Client: A proline stands out in this site, set in a loop among arginines and a lysine. The target is YybR, a putative bacterial HTH-type transcriptional regulator.

Target sequence: MKKQDFSGWQCSVARTADLIGDWWTPLVLRDASRGVQTFDGFCDSLGISRNTLTQRLNRLVAEGLMQREAYNDRPKRYRYLLTEKGMDFVPVLLSMAAWGDKWLFDNAPPFRLRHKSCGAELRSVVTCACCGEEVVAADLEPVGTQECLPTYPEPKG

The starting design is a 92-residue minibinder: SQKEKDVFHQNVKEGFESVLAVREDLAAARKERREKGGDKAAVAKEAKTERDLNEVAGNLIDDLRLFLSMYGPADEAGKAALAWLQFVLANQ

Predicted structure:
């Protein structure tokens, strides 16, 4: 797999992508958010190889999204729990799912969640914290001069 | 990354501590079984402790082999993992 390093970029999306690193990591976080906690549990739910899972869990622990907790002290066995930082990634997964539900499943979601607080089936949207309105790309502008915007290489025809 | 190496080192340290603890438990279980002959509870305790040892030792060996595969024997961390793996296998 081609190595890409975004760790020096001044872009939150690029830094997040660098931390996530691959397609297994969001799925591990998804299953952790659904209550999977044990190494064998992740292997069973994802079909991920043990070596790959070990690497992903160690990275998630090292980056502070998960913590490894001992249970059953003799012999010690371990479970993997989301930290507060890891739980804060759940809305990112929900946004990915909302996009996939619309464009990959033609608005027929293969997996549905209920919002416990209001009882409705969850429909995830991104809203502005200041005014509560749904965010649309056309209604956004950078703060400051346009010279401060990240510049990406133009595609070559 | 160094943070990932640190997680590995902590996991290996905990694995060694667990193997040592369960080896002590097995020695005690074997002594008890000898003292009680064919007592069913003592036989079952020895068998369970043997399975526990195999589990924790296997996990430690797997972690060490994975680390070696990631960093290789030429890397200093890989050299340490190889030495630890050889030590664990020799002291089975």
């Amino acid at each position: 797999m081609k190595k890409q390093d975004f760790s020096g970029w001044q872009c939150s999306v690029a830094r997040t992508a660098d931390l996530i690193g691959d397609w297994w990591t969001p799925l591990v976080l998804r299953d952790a958010s659904r209550g999977v906690q044990t190494f064998d549990g992740f292997c069973d739910s994802l079909g991920i190889s043990r070596n790959t899972l070990t690497q992903r869990l160690n990275r998630l622990v090292a980056e502070g999204l998960m913590q490894r907790e001992a249970y059953n002290d003799r012999p010690k066995r371990y479970r993997y729990l989301l930290t507060e930082k890891g739980m804060d990634f759940v809305p990112v997964l929900l946004s990915m799912a909302a996009w996939g539900d619309k464009w990959l499943f033609d608005n027929a979601p293969p997996f549905r969640l209920r919002h416990k607080s209001c009882g409705a089936e969850l429909r995830s949207v991104v809203t502005c914290a200041c005014c509560g309105e749904e965010v649309v790309a056309a209604d956004l502008e950078p703060v400051g001069t346009q010279e401060c915007l990240p510049t990406y290489p133009e595609p070559k025809g | 990354s160094q943070k990932e190496k640190d997680v590995f080192h902590q996991n290996v340290k905990e694995g060694f501590e667990s193997v040592l603890a369960v080896r002590e438990d097995l020695a005690a279980a074997r002594k008890e079984r000898r003292e009680k002959g064919g007592d069913k509870a003592a036989v079952a305790k020895e068998a369970k402790t043997e399975r526990d040892l195999n589990e924790v030792a296997g996990n430690l060996i797997d972690d060490l082999r994975l680390f070696l595969s990631m960093y290789g024997p030429a890397d200093e961390a890989g050299k340490a993992a190889l030495a630890w793996l050889q030590f664990v296998l020799a002291n089975q």

How do they fit together?

Consultant: Every structure and outcome here is a computed prediction, untested by experiment. Two binder helices lie across a positively charged surface, reaching from the target's loop around Pro75, past Arg68 on a strand, to the helix bearing Asn51 and Asn58.

Client: The first step is Asn11Asp, in binder helix 1. The asparagine hydrogen-bonds to target Asn58 and Arg68 and rests against that arginine. What is the consequence for binding?

Consultant: Greatly reduced binding is predicted, with no reliable pose. An acid looks attractive beside arginine, but aspartate cannot donate a hydrogen bond and may be costly to bury here.

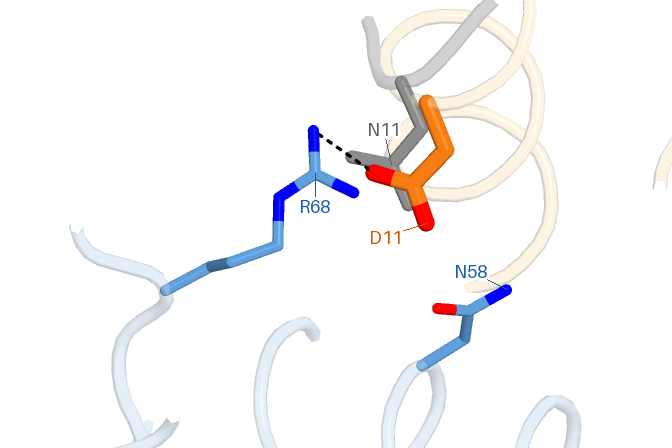
Asn11Asp beside target Asn58 and Arg68, with the old side chain gray, the new one orange and target residues blue. Here and below, any dashes link polar atoms that lie close in one sampled model; the discussion ignores those that don't recur across predictions.

Client: Met70, in binder helix 2, lies against target Gln55. Is Met70Thr worth making?

Consultant: Probably, yes: a gain in binding is predicted, making this the best design so far. Threonine only grazes Gln55, while binder Phe8 gains contact with target Asn58. The smaller side chain may let helix 1 settle closer.

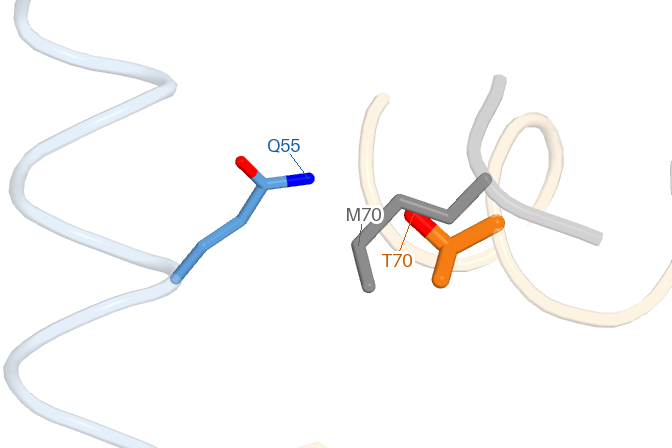
Met70Thr beside target Gln55.

Client: Binder Asp25, in helix 1, forms a salt bridge with target Arg74. Does Asp25Trp sacrifice binding strength?

Consultant: Yes, predicted strength falls sharply, and the binder cannot be placed with confidence. Losing the salt bridge may leave this version poorly anchored at the loop.

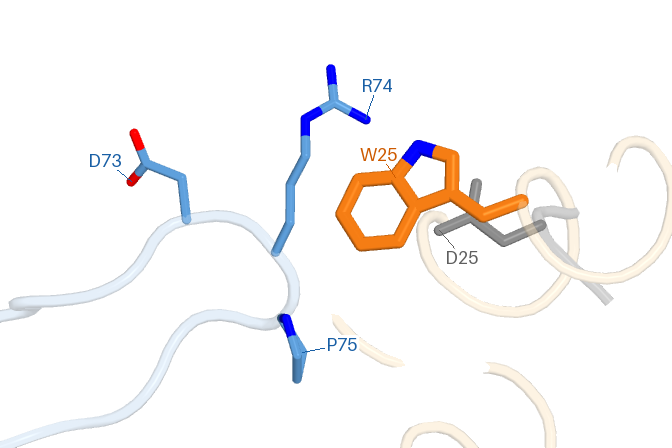
Asp25Trp with target Asp73, Arg74 and Pro75.

Client: Any benefit from Phe8Gln + Asp25Leu + Asp52Glu + Leu66Met? On the target, Phe8's partners are Thr54 and Asn58, Asp25's is Arg74, Asp52's are Pro75 and Arg77, and Leu66's are Asn51, Thr54 and Gln55.

Consultant: None; the set is a large predicted liability. No dependable pose emerges. Packing and charge pairing may both suffer, but no single mutation can be blamed.

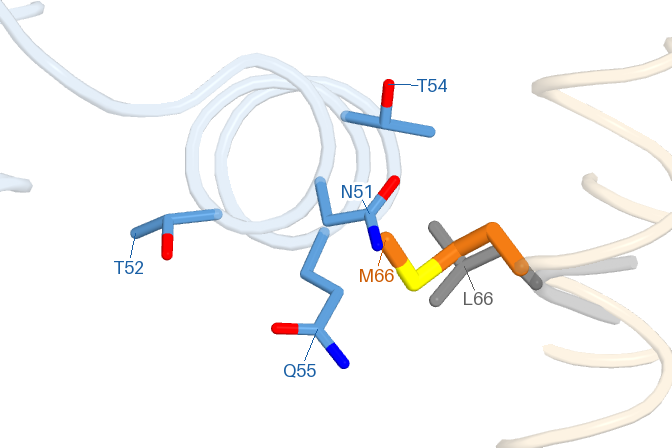
Leu66Met, overlaid on the earlier pose, with target Asn51, Thr54 and Gln55.

Client: How does Glu4Lys + Phe8Arg + Asn11Glu + Glu14Arg compare with the best design so far? These helix 1 residues meet, respectively, target Arg59; Thr54 and Asn58; Asn58 and Arg68; and Arg68, through a salt bridge.

Consultant: It is expected to bind far more weakly, and its placement is uncertain. Three new positive charges facing an arginine-rich surface plausibly cause repulsion.

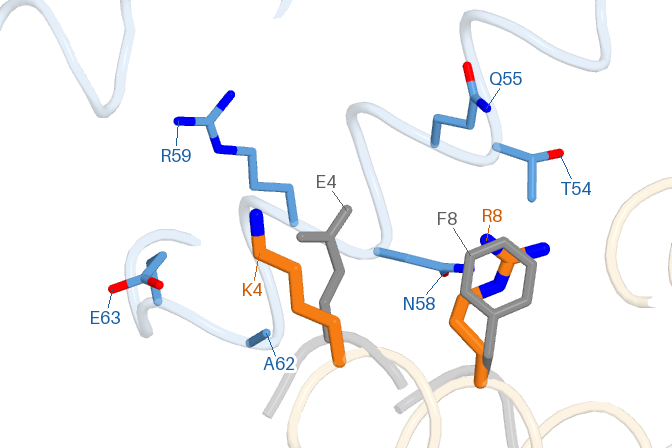
Glu4Lys + Phe8Arg, overlaid on the earlier pose, with target Thr54, Asn58 and Arg59.

Client: Binder Ala21 hydrogen-bonds through its backbone to target Arg74. Sum up the effect of Ala21Gln.

Consultant: Reduced predicted binding. The glutamine merely brushes target Asp73 and Arg74, and the backbone bond is gone, perhaps because the longer side chain holds the loop away.

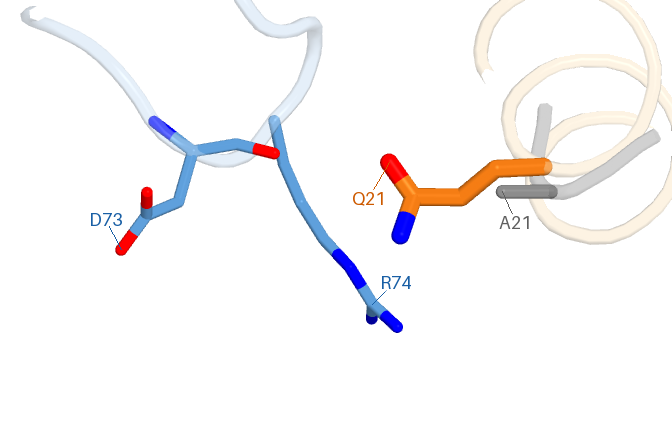
Ala21Gln beside target Asp73 and Arg74.

Client: Is Glu24Gln + Asp25Trp + Asp63Ser + Leu66Asn worthwhile? Binder Glu24 grazes target Arg74, which Asp25 pairs with. Binder Asp63 skims target Thr54, and Leu66 covers target Asn51, Thr54 and Gln55.

Consultant: Probably not; binding is predicted to fall. Gln24 and Ser63 make no lasting contact, while Trp25 lies against Arg74. Asn66 touches Thr54 and hydrogen-bonds to Asn51, including its backbone, and binder Thr70 gains a hydrogen bond to Gln55. These bonds may not repay the loss of leucine's nonpolar surface and three acids.

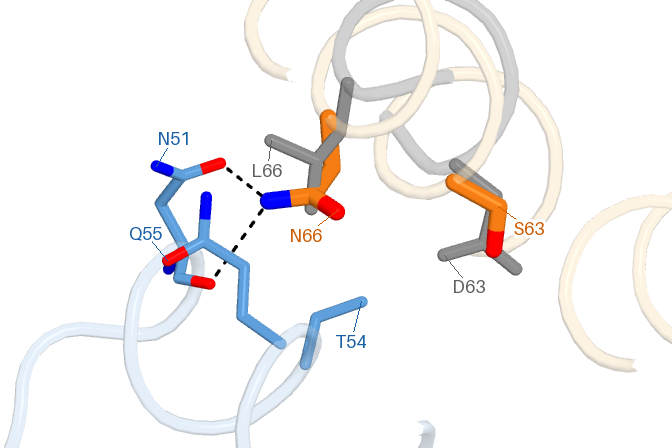
Leu66Asn + Asp63Ser with target Asn51, Thr54 and Gln55.

Client: Binder Asp52, in helix 2, sits against target Pro75 and forms a salt bridge with Arg77. Does Asp52Tyr cost binding strength?

Consultant: Yes, a great deal in the prediction. Tyrosine keeps the proline contact and hydrogen-bonds to the backbone of target Lys76, but that apparently cannot replace the charge pair.

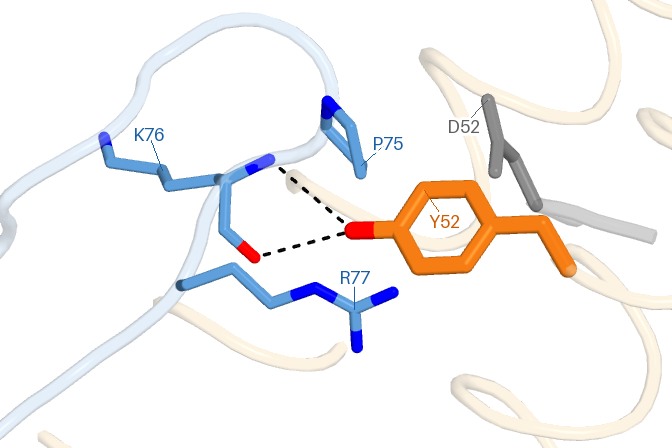
Asp52Tyr with target Pro75, Lys76 and Arg77.

Client: Any gain from Lys3Arg + Asp25Trp + Ala57Ser + Thr70Met? Binder Lys3 brushes target Ala62 and Glu63, Asp25 pairs with target Arg74, Ala57 has no regular partner, and Thr70 grazes target Gln55.

Consultant: Yes, a predicted benefit, and all four are carried forward. Arg3 forms a salt bridge with Glu63 and a hydrogen bond to Ala62's backbone. Trp25 lies across target Arg74 and Pro75, Met70 rests on Gln55 again, and Ser57 stays unengaged. Asp25Trp alone was harmful, and threonine earlier beat methionine, so context matters. Perhaps firmer anchoring by Arg3 lets the tryptophan settle, though nothing isolates that effect.

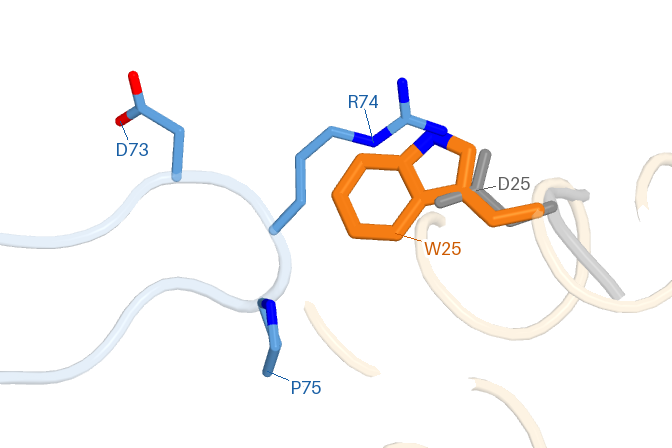
Asp25Trp with target Asp73, Arg74 and Pro75.

Client: Binder His9, in helix 1, makes no consistent target contact. How does His9Phe compare with the best design so far?

Consultant: It is predicted to bind more tightly, and it is kept. Phenylalanine does not engage the target either, so contacts do not explain the gain. It might steady the binder's own fold.

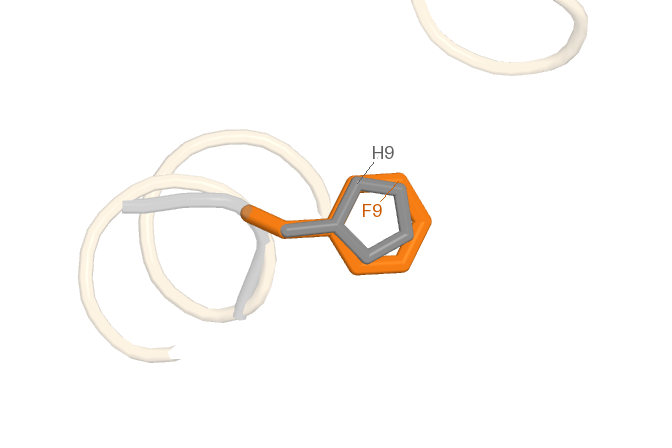
His9Phe, with no target residue near enough to draw.

Client: What does Asn11Trp do to binding? Binder Asn11 still hydrogen-bonds to target Asn58 and Arg68.

Consultant: Predicted binding is essentially unaltered, so asparagine stays. Tryptophan spreads over target Leu57, Asn58, Val61, Arg68 and Tyr80, and binder Glu4 gains a backbone hydrogen bond to Asn58. However, binder Val7, Glu14 and Trp25 lose their respective contacts with target Asn58, Tyr78 and Pro75. The gains and losses seem to cancel.

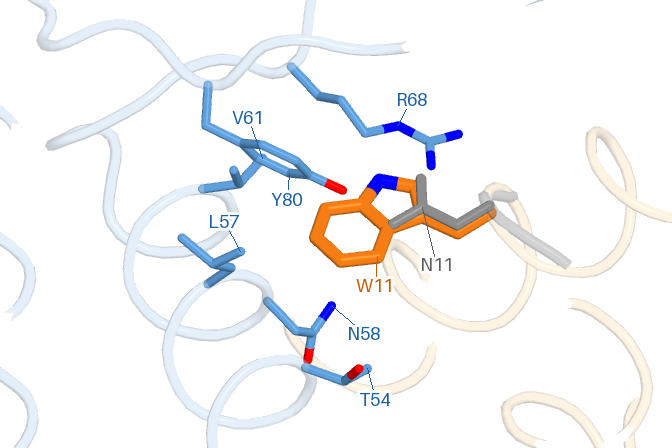
Asn11Trp among target Leu57, Asn58, Val61, Arg68 and Tyr80.

Client: With binder Met70 back against target Gln55, is Met70Lys worth it?

Consultant: Probably not; a steep fall in binding is predicted. Lysine finds no stable contact. Methionine and threonine are both uncharged, so the trouble may be a positive charge near this basic target.

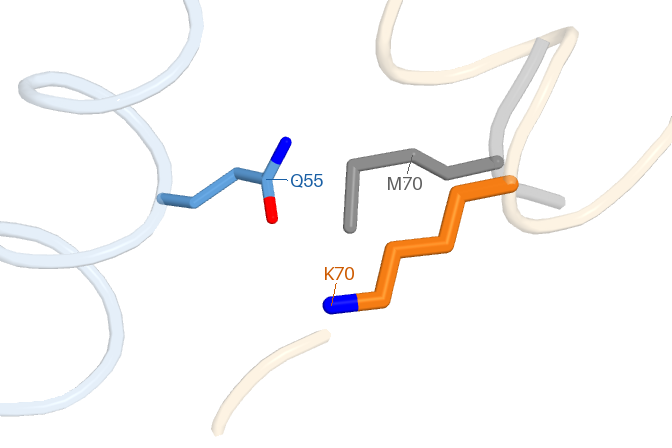
Met70Lys with target Gln55.

Client: Binder Glu55, in helix 2, forms a salt bridge with target Arg77. Does Glu55Gln give up strength?

Consultant: No, predicted strength is about the same, though glutamate is retained. Glutamine hydrogen-bonds to Arg77, suggesting that a neutral partner suffices while binder Asp52 supplies the charge.

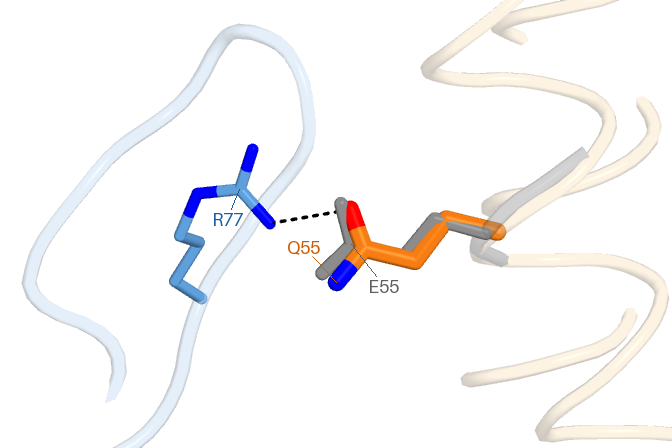
Glu55Gln beside target Arg77.

Client: Binder Leu66, in helix 2, now rests on target Asn51 and Thr54. Any benefit from Leu66Ser?

Consultant: None; it is modelled as a major liability. Serine hydrogen-bonds to Asn51, but the packing disappears. Binder Trp25 also loses target Pro75, and binder Asn59 loses its hydrogen bond to target Arg50. Leucine's bulk probably helps seat the wider interface.

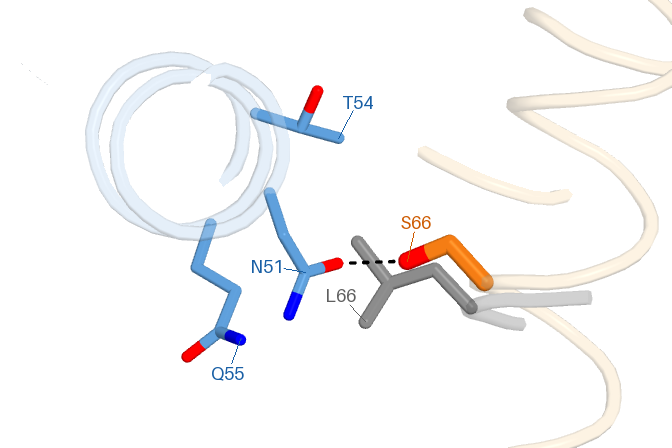
Leu66Ser with target Asn51, Thr54 and Gln55.

Client: Binder Val22, in helix 1, just reaches target Pro75. How does Val22Arg bind relative to the best design so far?

Consultant: More weakly, by prediction. Arginine only skims target Pro75 and Lys76. Binder Asp52 and Glu55 both lose their salt bridges to target Arg77, Asp52 leaves Pro75, and Glu55 ends up near the like-charged target Asp40. The added bulk and charge may displace the loop.

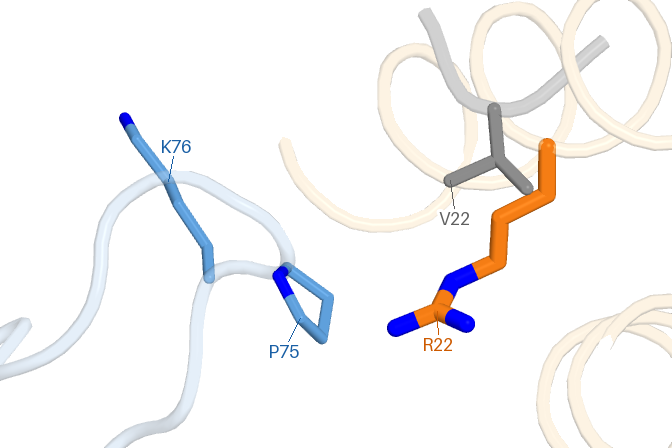
Val22Arg beside target Pro75 and Lys76.

Client: Binder Lys48, in helix 2, lightly contacts target Arg74 and Pro75. Summarise the effect of Lys48Phe.

Consultant: Much reduced binding is predicted. Phenylalanine makes no lasting contact, the pose shifts, and binder Asn59 loses its bond to target Arg50. The lysine's faint contacts do not explain so large an effect.

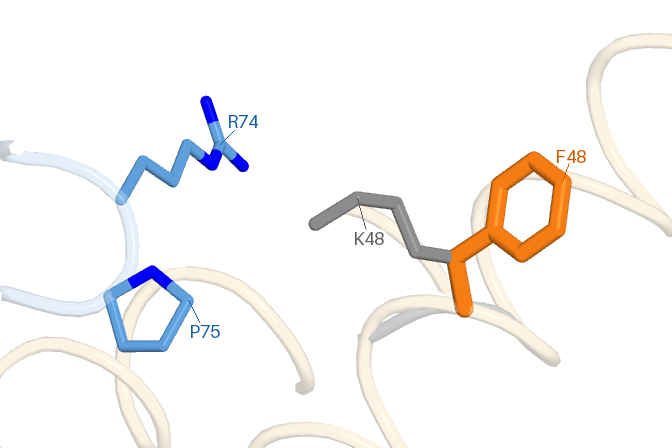
Lys48Phe with target Arg74 and Pro75.

Client: Would Glu4Tyr + Val7His + Asn11His + Asp63Gln be worth making? Binder Glu4 lies against target Asn58 and Arg59, and Val7 against target Asn58, Val61 and Ala62. Asn11 bonds to target Asn58 and Arg68, and Asp63 grazes target Thr54.

Consultant: Probably not; binding is predicted to drop severely, with no trustworthy pose. Three ring-bearing side chains may crowd the surface around Asn58, although their separate effects are unknown.

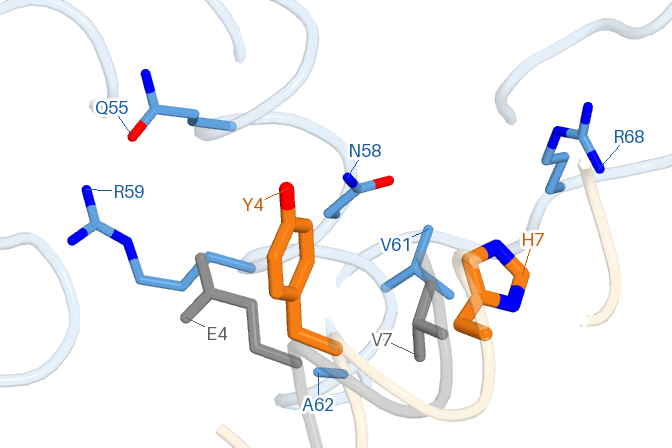
Glu4Tyr + Val7His, overlaid on the earlier pose, with target Asn58, Arg59, Val61 and Ala62.

Client: Which design comes out best overall?

Consultant: The one carrying Lys3Arg + His9Phe + Asp25Trp + Ala57Ser, with position 70 back at methionine. It is predicted to bind far better than the start, with a confidently modelled interface.

Final sequence: SQREKDVFFQNVKEGFESVLAVREWLAAARKERREKGGDKAAVAKEAKTERDLNEVSGNLIDDLRLFLSMYGPADEAGKAALAWLQFVLANQ

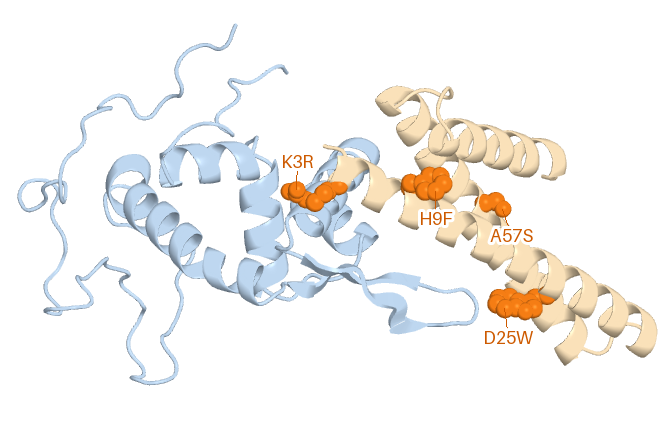
The final complex, with the target pale blue, the binder pale orange and side chains that differ from the start as orange spheres.

Client: So what does this target want from a binder?

Consultant: Along binder helix 1, the predictions favor Arg3 pairing with target Glu63, and Glu4, Val7 and Phe8 fitting around target Asn58. Binder Asn11 and Glu14 hold target Arg68. Position 11 accepts a neutral hydrogen-bonding amide or a broadly packing tryptophan, but not aspartate.

At the target's Pro75 loop, they favor binder Val56 against the proline, an acid at 52 for target Arg77, and glutamate or glutamine at 55. Binder Trp25 covers the loop, but is favored only alongside certain other mutations. Farther along helix 2, Asn59 bonds to target Arg50, position 66 suits leucine's nonpolar bulk, and 70 suits an uncharged side chain. Phe9 helps without steady target contact.

The predictions argue against positive charge at binder positions 22 and 70, glutamine in place of the small Ala21, and phenylalanine in place of Lys48. They also discourage trading Asp52's salt bridge or Leu66's packing for a new hydrogen bond.